# Side-chain swaps in a nanobody against a Hamiltosporidium Sm-like protein

The surface covered by this nanobody lies mostly on β-strands of a putative U6 snRNA-associated Sm-like protein from Hamiltosporidium. It combines a hydrophobic patch, polar and charged side chains, and an exposed stretch of backbone.

Target sequence: MYPLTLIRISKGKNIEVELKNNDIYEGQLIECDLLMNMHLSTVVVKSLSKDPYFLEDCFLKGSVIKFVKLKENAMNKQEILEKRSQKNKVK

Starting nanobody: QVQLQESGGGLVQPGGSLRLSCAASGFTFSSANMRWYRQAPGEEREFVAFIYYDGSLTNYADSVKGRFTISRDNGKNTLYLQMNSLKPEDTAVYFCVAQELGYSPSWGQGTQVTVSS

Here is the predicted structure of the unmutated complex.
Amino acid sequence: MYPLTLIRISKGKNIEVELKNNDIYEGQLIECDLLMNMHLSTVVVKSLSKDPYFLEDCFLKGSVIKFVKLKENAMNKQEILEKRSQKNKVK
Amino acid sequence: QVQLQESGGGLVQPGGSLRLSCAASGFTFSSANMRWYRQAPGEEREFVAFIYYDGSLTNYADSVKGRFTISRDNGKNTLYLQMNSLKPEDTAVYFCVAQELGYSPSWGQGTQVTVSS
């Protein structure tokens, strides 16, 4: 599980949150408090036994969260700039 | 880096149809969830439609359900909005919005849709 500070700086980004019941919530992080309670918007809920479904907003209590997934494609600006320099192709 | 360019807007009579397109580049389009928003003069931006990255899930604002259809062609990196039975209330600038996992939303510049006699 990532430190709470790292999760809170992901505010505004599309993230995946896995709950203790194994459902996965993918949505834009609007707010995360010090208890890891979260407000997500534009959410797709992925369940093992049901088709995915959409929620405009949802509020998750920190106590139901197993972990937050931060993907490789969420690289920081420095890493992105380094990859661009290594390519050396455009312009 | 992300580029979203809307097109297909214009002037149309009430009851008419328009098809908006959004050409996408600078990211992996087939991995991004996509949205349409609109903004009328003097109003806040309003959600219109959502489509999941693989096209399997869509959702619409109540005001456009049954009239608008969102779709995507991941082979052409293009998002679409088919707008039927247009009303004067649909007059707005329409924005294409990309939401990649791990990123904040990216917005296009918008295309004007005007519905009037």

Numbering runs sequentially along each chain, not by an antibody scheme. The binder's CDR2 covers target Val44, Tyr53 and Phe54, CDR1 reaches target Glu26 and Thr42, and CDR3 pairs with the backbone of target Asn14. All structures and changes in binding come from computation, not measurement. Each variant is made from the running best, initially the starting nanobody, and compared with it.

## 1. L57P

L57P, in CDR2, gives a far poorer predicted binder. Leu57 rests against target Val44, Tyr53 and Phe54, whereas the proline variant cannot be placed reliably. Proline's short ring and constrained backbone may disrupt this hydrophobic fit.

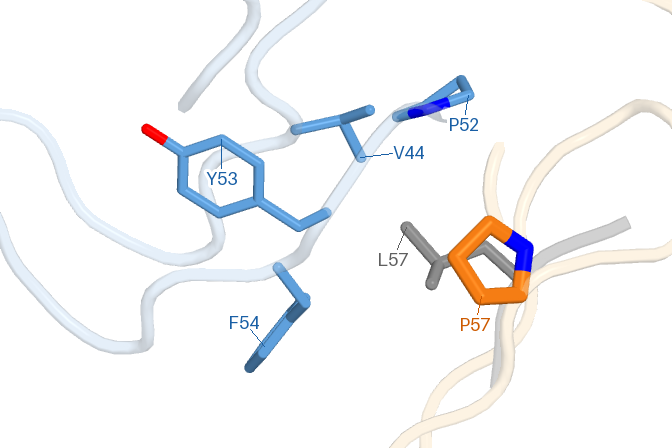
L57P laid onto the earlier pose near target Val44, Tyr53 and Phe54, with the old side chain gray, the new one orange and target residues blue. In every panel, a dashed line is a polar contact in that particular model; a bond that most other predictions lack is treated as absent in the text.

## 2. R35F, L57H, L101Q and G102I

Together, R35F, L57H, L101Q and G102I make a much poorer predicted binder. The original residues span the interface: Arg35 hydrogen-bonds to target Thr42, Leu57 covers the hydrophobic patch, Leu101 touches target Ile15, Glu16 and Lys71, and Gly102 pairs with target Asn14. No dependable pose emerges, and no single swap can be blamed.

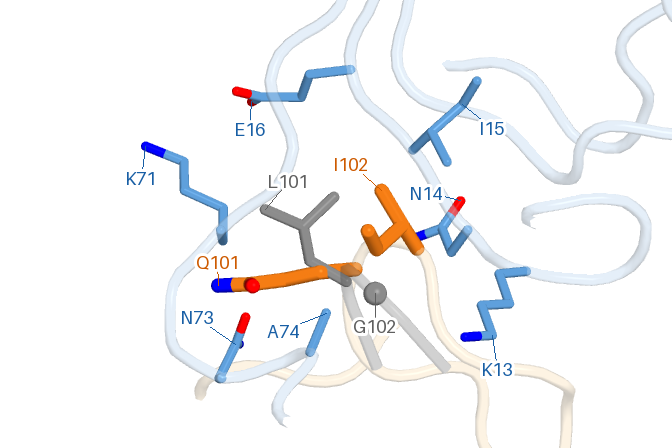
L101Q and G102I laid onto the earlier pose near target Asn14, Ile15, Glu16 and Lys71.

## 3. R35K, Y52F, L57F and G102D

The variant with R35K, Y52F, L57F and G102D is a far poorer predicted binder. It shortens the basic residue at target Thr42, changes two CDR2 residues lying on target Val44, and puts a charge where glycine meets target Asn14. Its placement is too uncertain to reveal which change matters.

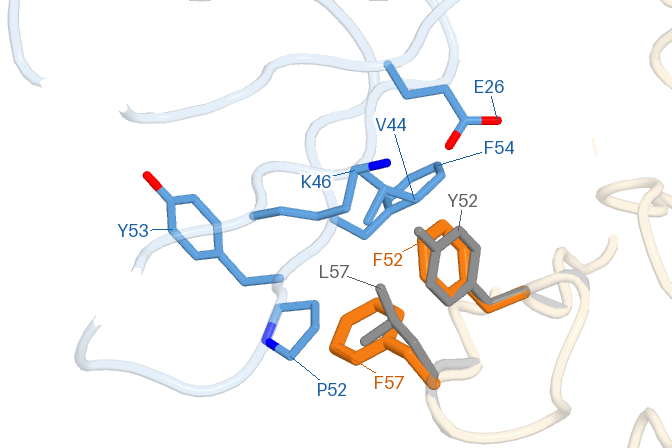
L57F and Y52F laid onto the earlier pose near target Val44, Tyr53 and Phe54.

## 4. Y52N

Y52N in CDR2 yields a poorer predicted binder. Tyr52 lies against target Val44, but asparagine makes no lasting contact. Binder Leu57 also loses target Phe54, although Gln99 gains a hydrogen bond to the backbone of target Thr42. A small polar residue probably cannot replace the ring's reach.

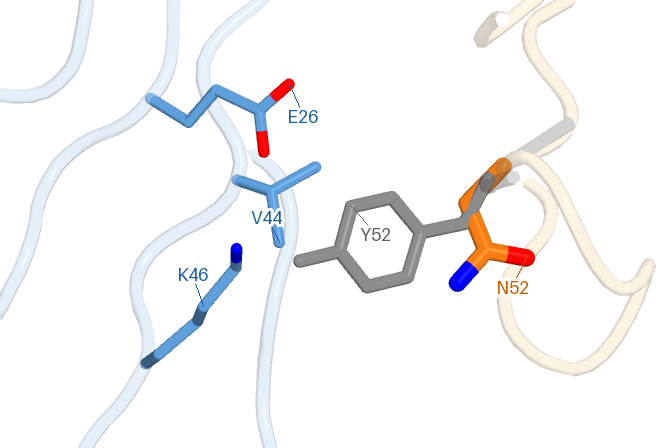
Y52N beside target Glu26, Val44 and Lys46.

## 5. R35Q, F50L, N59F and Y103L

Combining R35Q, F50L, N59F and Y103L produces a much poorer predicted binder. Beforehand, Arg35 bonds to target Thr42, Phe50 covers target Thr42, Val44 and Phe54, Asn59 touches target Phe54, and Tyr103 meets target Asn14, Asn73 and Ala74. The variant has no trustworthy pose, so the effects cannot be separated.

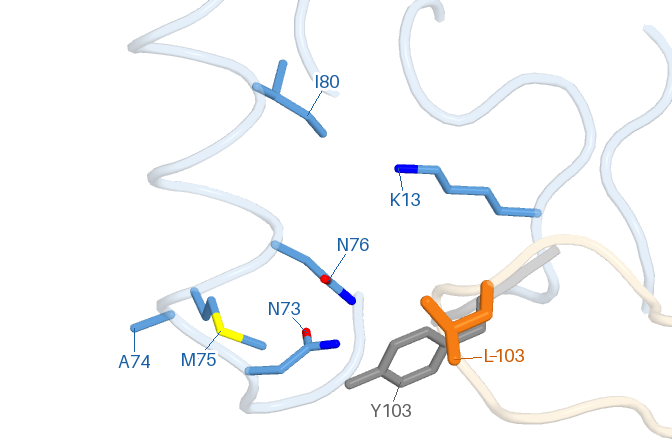
Y103L near target Lys13, Asn73 and Ala74.

## 6. Y53R, L101F, Y103S and S104R

Y53R, L101F, Y103S and S104R give a better predicted binder, which becomes the running best. In CDR2, the binder's Tyr53 has no stable contact, while Arg53 forms a salt bridge with target Glu26, despite the nearby positive charge of target Lys46.

In CDR3, Phe101 keeps leucine's contacts and adds target Asn14, Lys69 and Leu70. Ser103 gives up tyrosine's contacts with target Asn73 and Ala74 but retains the backbone pairing with Asn14. Where Ser104 only grazes target Gly12 and Lys13, Arg104 lies against both and hydrogen-bonds to the backbone of target Ile9 and Lys11, though its charge approaches that of Lys13. The salt bridge and broader packing plausibly help, but no swap is tested alone.

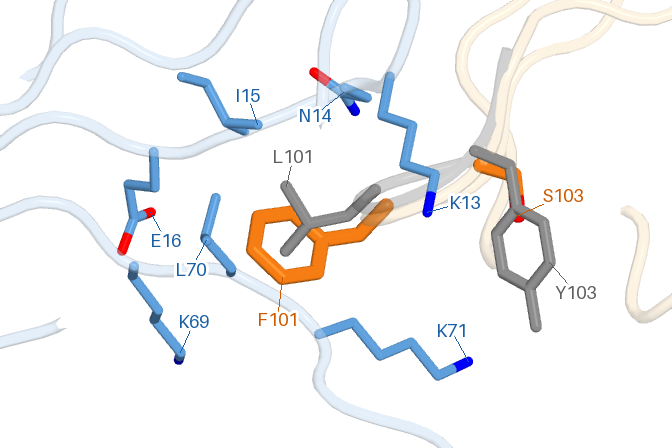
L101F and Y103S near target Asn14, Ile15, Lys69, Leu70 and Lys71.

## 7. G102T

With G102T, the nanobody is a far poorer predicted binder. Threonine keeps glycine's backbone bond to target Asn14 and adds contacts with target Leu70, Lys71 and Glu72. However, binder Phe101 loses target Asn14 and Leu70, and Tyr52 no longer lies against target Glu26. The added side chain may crowd CDR3 out of its preferred position.

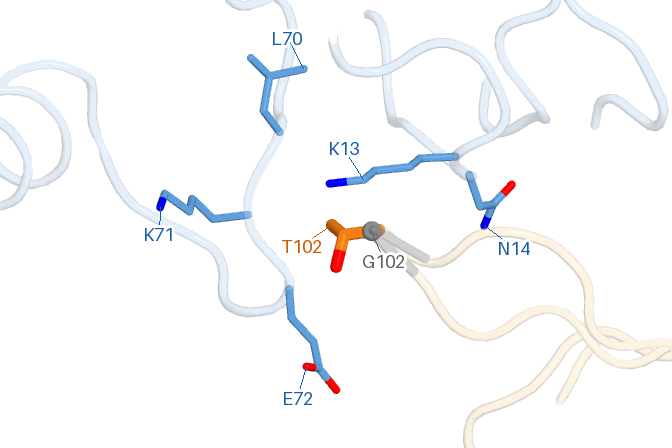
G102T near target Asn14, Leu70, Lys71 and Glu72.

## 8. Y52S, L57F, S103Y and R104P

A poorer predicted binder results from Y52S, L57F, S103Y and R104P. Ser52 loses tyrosine's contacts with target Glu26 and Val44, and Pro104 loses arginine's hydrogen bonds to the target backbone. Phe57 adds target Pro52 and Tyr103 adds target Lys71, apparently without compensating. The loss at position 52 echoes Y52N, but is not isolated here.

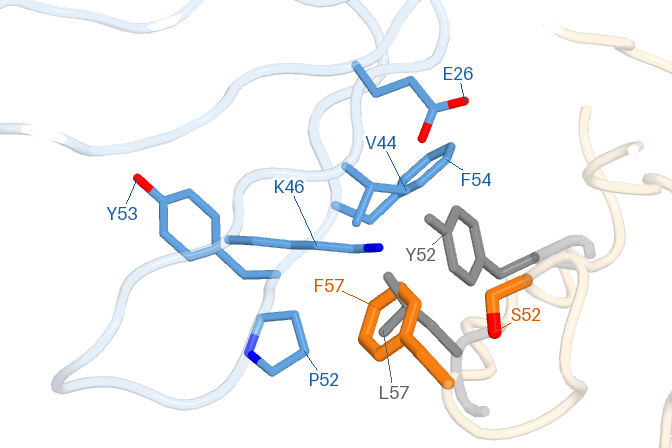
L57F and Y52S near target Glu26, Val44, Pro52 and Phe54.

## 9. Q99F

Q99F, in CDR3, makes a poorer predicted binder. Gln99 hydrogen-bonds to the backbone of target Gly12 and rests against target Asn14 and Gln28, which phenylalanine only brushes. Binder Arg35 and Phe101 also lose contacts. This polar site seems ill suited to a bulky ring lacking hydrogen-bonding groups.

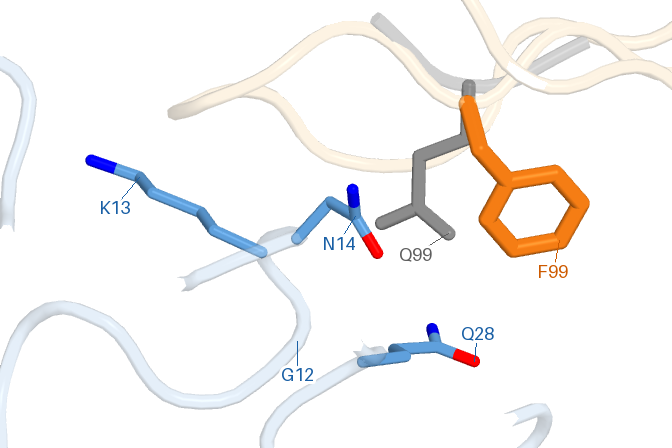
Q99F near target Gly12, Asn14 and Gln28.

## 10. S103T

S103T leaves an essentially equivalent predicted binder, and serine is kept. Both residues pair with target Asn14 through the backbone, which probably explains why an extra methyl group matters little.

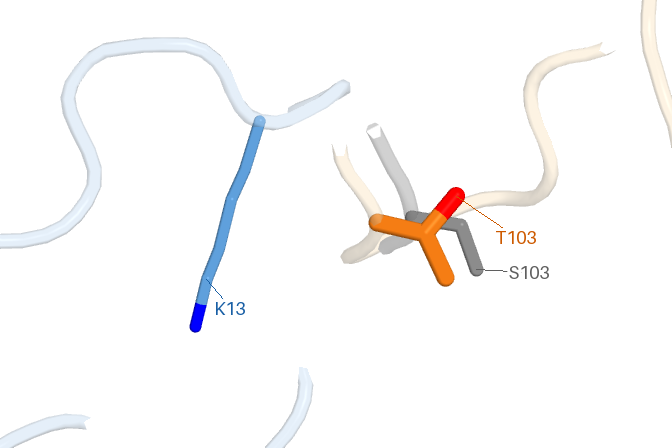
S103T beside target Lys13.

## 11. F50G

The CDR2 swap F50G gives a much poorer predicted binder. Phe50 covers target Thr42, Val44 and Phe54, and without it no reliable pose is found. Removing the ring likely leaves a gap over the hydrophobic patch.

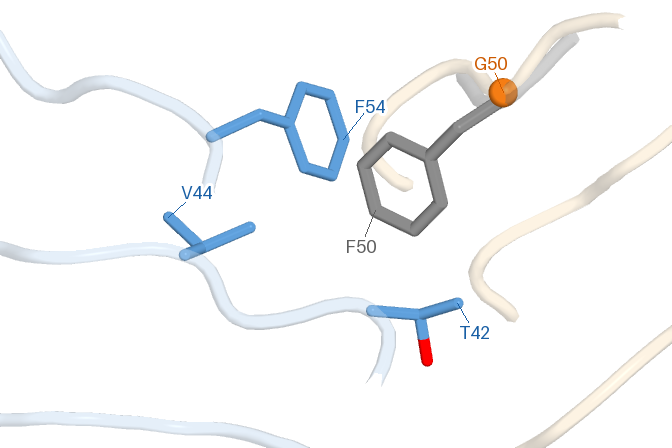
F50G near target Thr42, Val44 and Phe54.

## 12. R35L

R35L in CDR1 produces a better predicted binder and is carried forward. Leucine stays against target Thr42 but gives up arginine's hydrogen bonds to Thr42 and Gln28. Binder Gln99 trades its bond to target Gly12 for bonds to target Asn14 and Thr42, while Tyr52 loses target Glu26. Leucine may avoid burying a charge while leaving Thr42 available to Gln99.

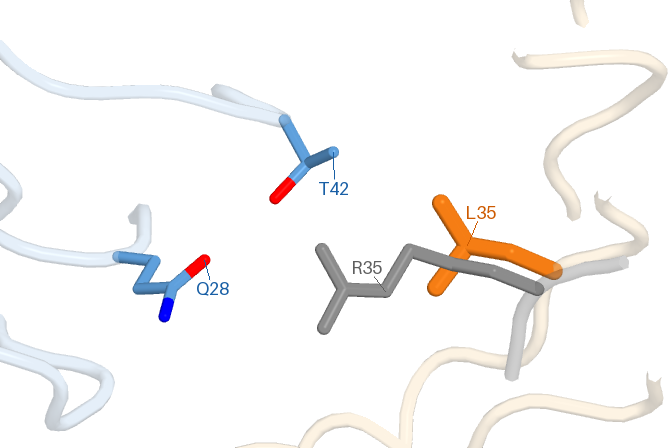
R35L near target Gln28 and Thr42.

## 13. G102S

The G102S variant is a poorer predicted binder. Serine preserves the pairing with target Asn14, touches target Lys71 and hydrogen-bonds to its backbone. These added contacts do not explain the decline. Since threonine also fares badly, the loop may need glycine's small size or backbone freedom.

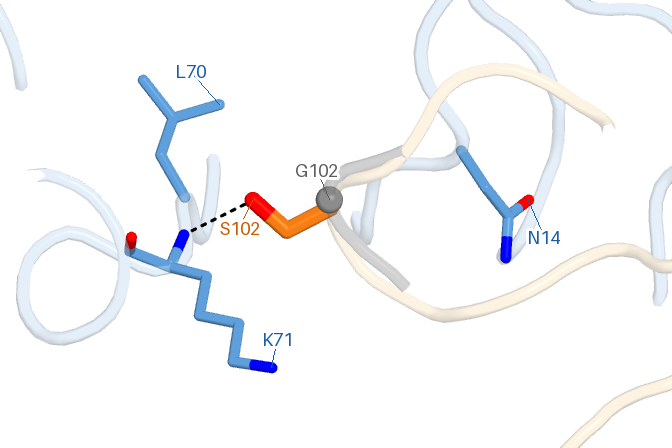
G102S near target Asn14, Leu70 and Lys71.

## 14. Q99N

Q99N gives a better predicted binder, the new running best. The shorter amide still rests against target Asn14 and hydrogen-bonds to target Thr42, but drops glutamine's bonds to Asn14 and the Thr42 backbone. Binder Ser103 gains another hydrogen bond to target Asn14, and Tyr52 regains target Glu26. A compact polar residue may let its neighbours settle more favorably.

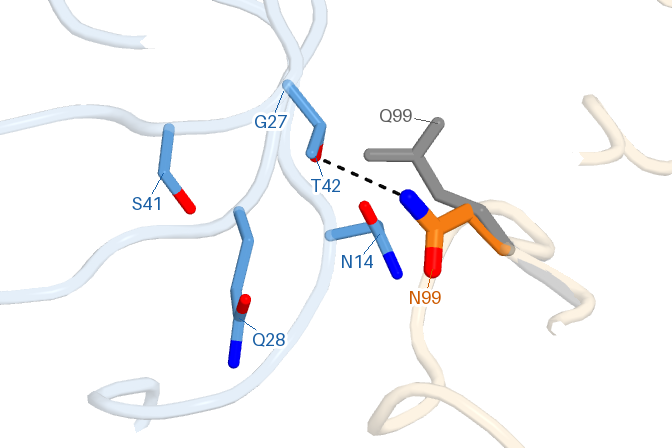
Q99N near target Asn14, Gln28 and Thr42.

## 15. L57Y

After L57Y the nanobody is neither a clearly better nor a poorer predicted binder, so leucine stays. Tyrosine keeps the contacts with target Val44, Pro52 and Tyr53, adds target Phe54 and hydrogen-bonds to its backbone. Binder Arg104 meanwhile moves off target Lys13. The patch appears to accept a larger residue here without rewarding it.

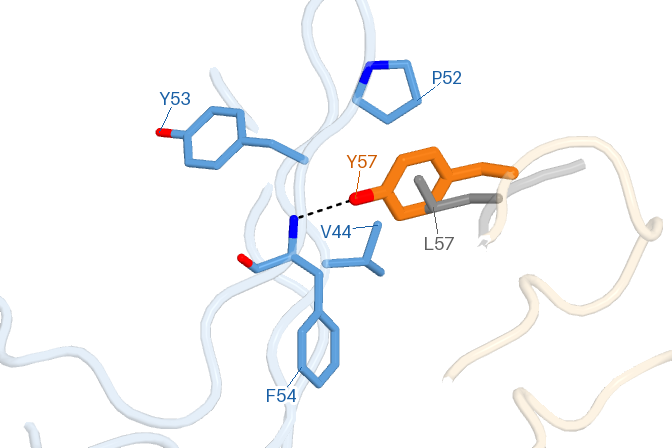
L57Y near target Val44, Pro52, Tyr53 and Phe54.

## 16. F50V

F50V makes a far poorer predicted binder. Valine still touches target Phe54 but, unlike phenylalanine, misses target Val44, and binder Leu57 loses target Val44 and Tyr53. Together with F50G, this suggests that the patch needs a large side chain at position 50.

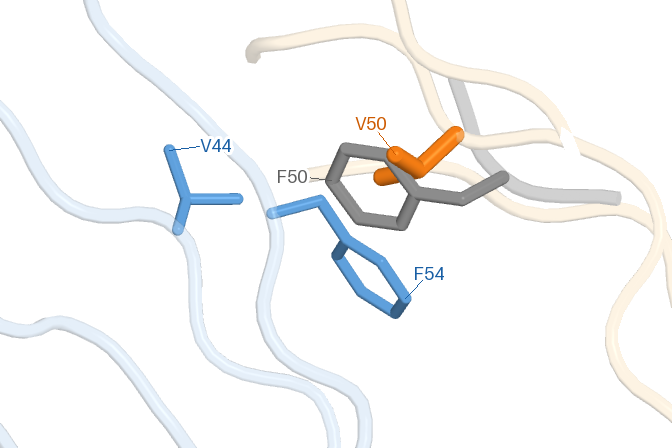
F50V near target Val44 and Phe54.

## What the target asks of a binder

The best design is variant 14, carrying R35L, Y53R, Q99N, L101F, Y103S and S104R. It is a far better predicted binder than the starting nanobody, and its interface is modelled with confidence.

Final nanobody: QVQLQESGGGLVQPGGSLRLSCAASGFTFSSANMLWYRQAPGEEREFVAFIYRDGSLTNYADSVKGRFTISRDNGKNTLYLQMNSLKPEDTAVYFCVANEFGSRPSWGQGTQVTVSS

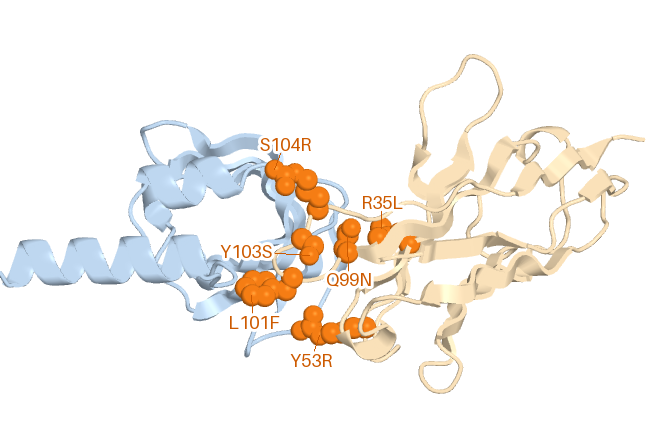
The final complex, with the target pale blue, the binder pale orange and side chains that differ from the start as orange spheres.

The predictions favor broad hydrophobic cover over target Val44 and Phe54, centred on binder Phe50 and supported by Tyr52 and by leucine or tyrosine at 57. Beside target Thr42, they favor leucine at binder position 35 and a short amide at 99. Along target Asn14, they favor backbone pairing through Gly102 and position 103, where serine and threonine serve about equally.

Binder Arg53 at target Glu26, Phe101 against target Ile15 and Lys69 to Lys71, and Arg104 along the target backbone near Lys11 complete the interface, though they are supported only as a group with Ser103. The predictions argue against small residues at binder positions 50 and 52, proline at 57, a bulky ring at 99, and replacing Gly102, even when the replacement adds contacts.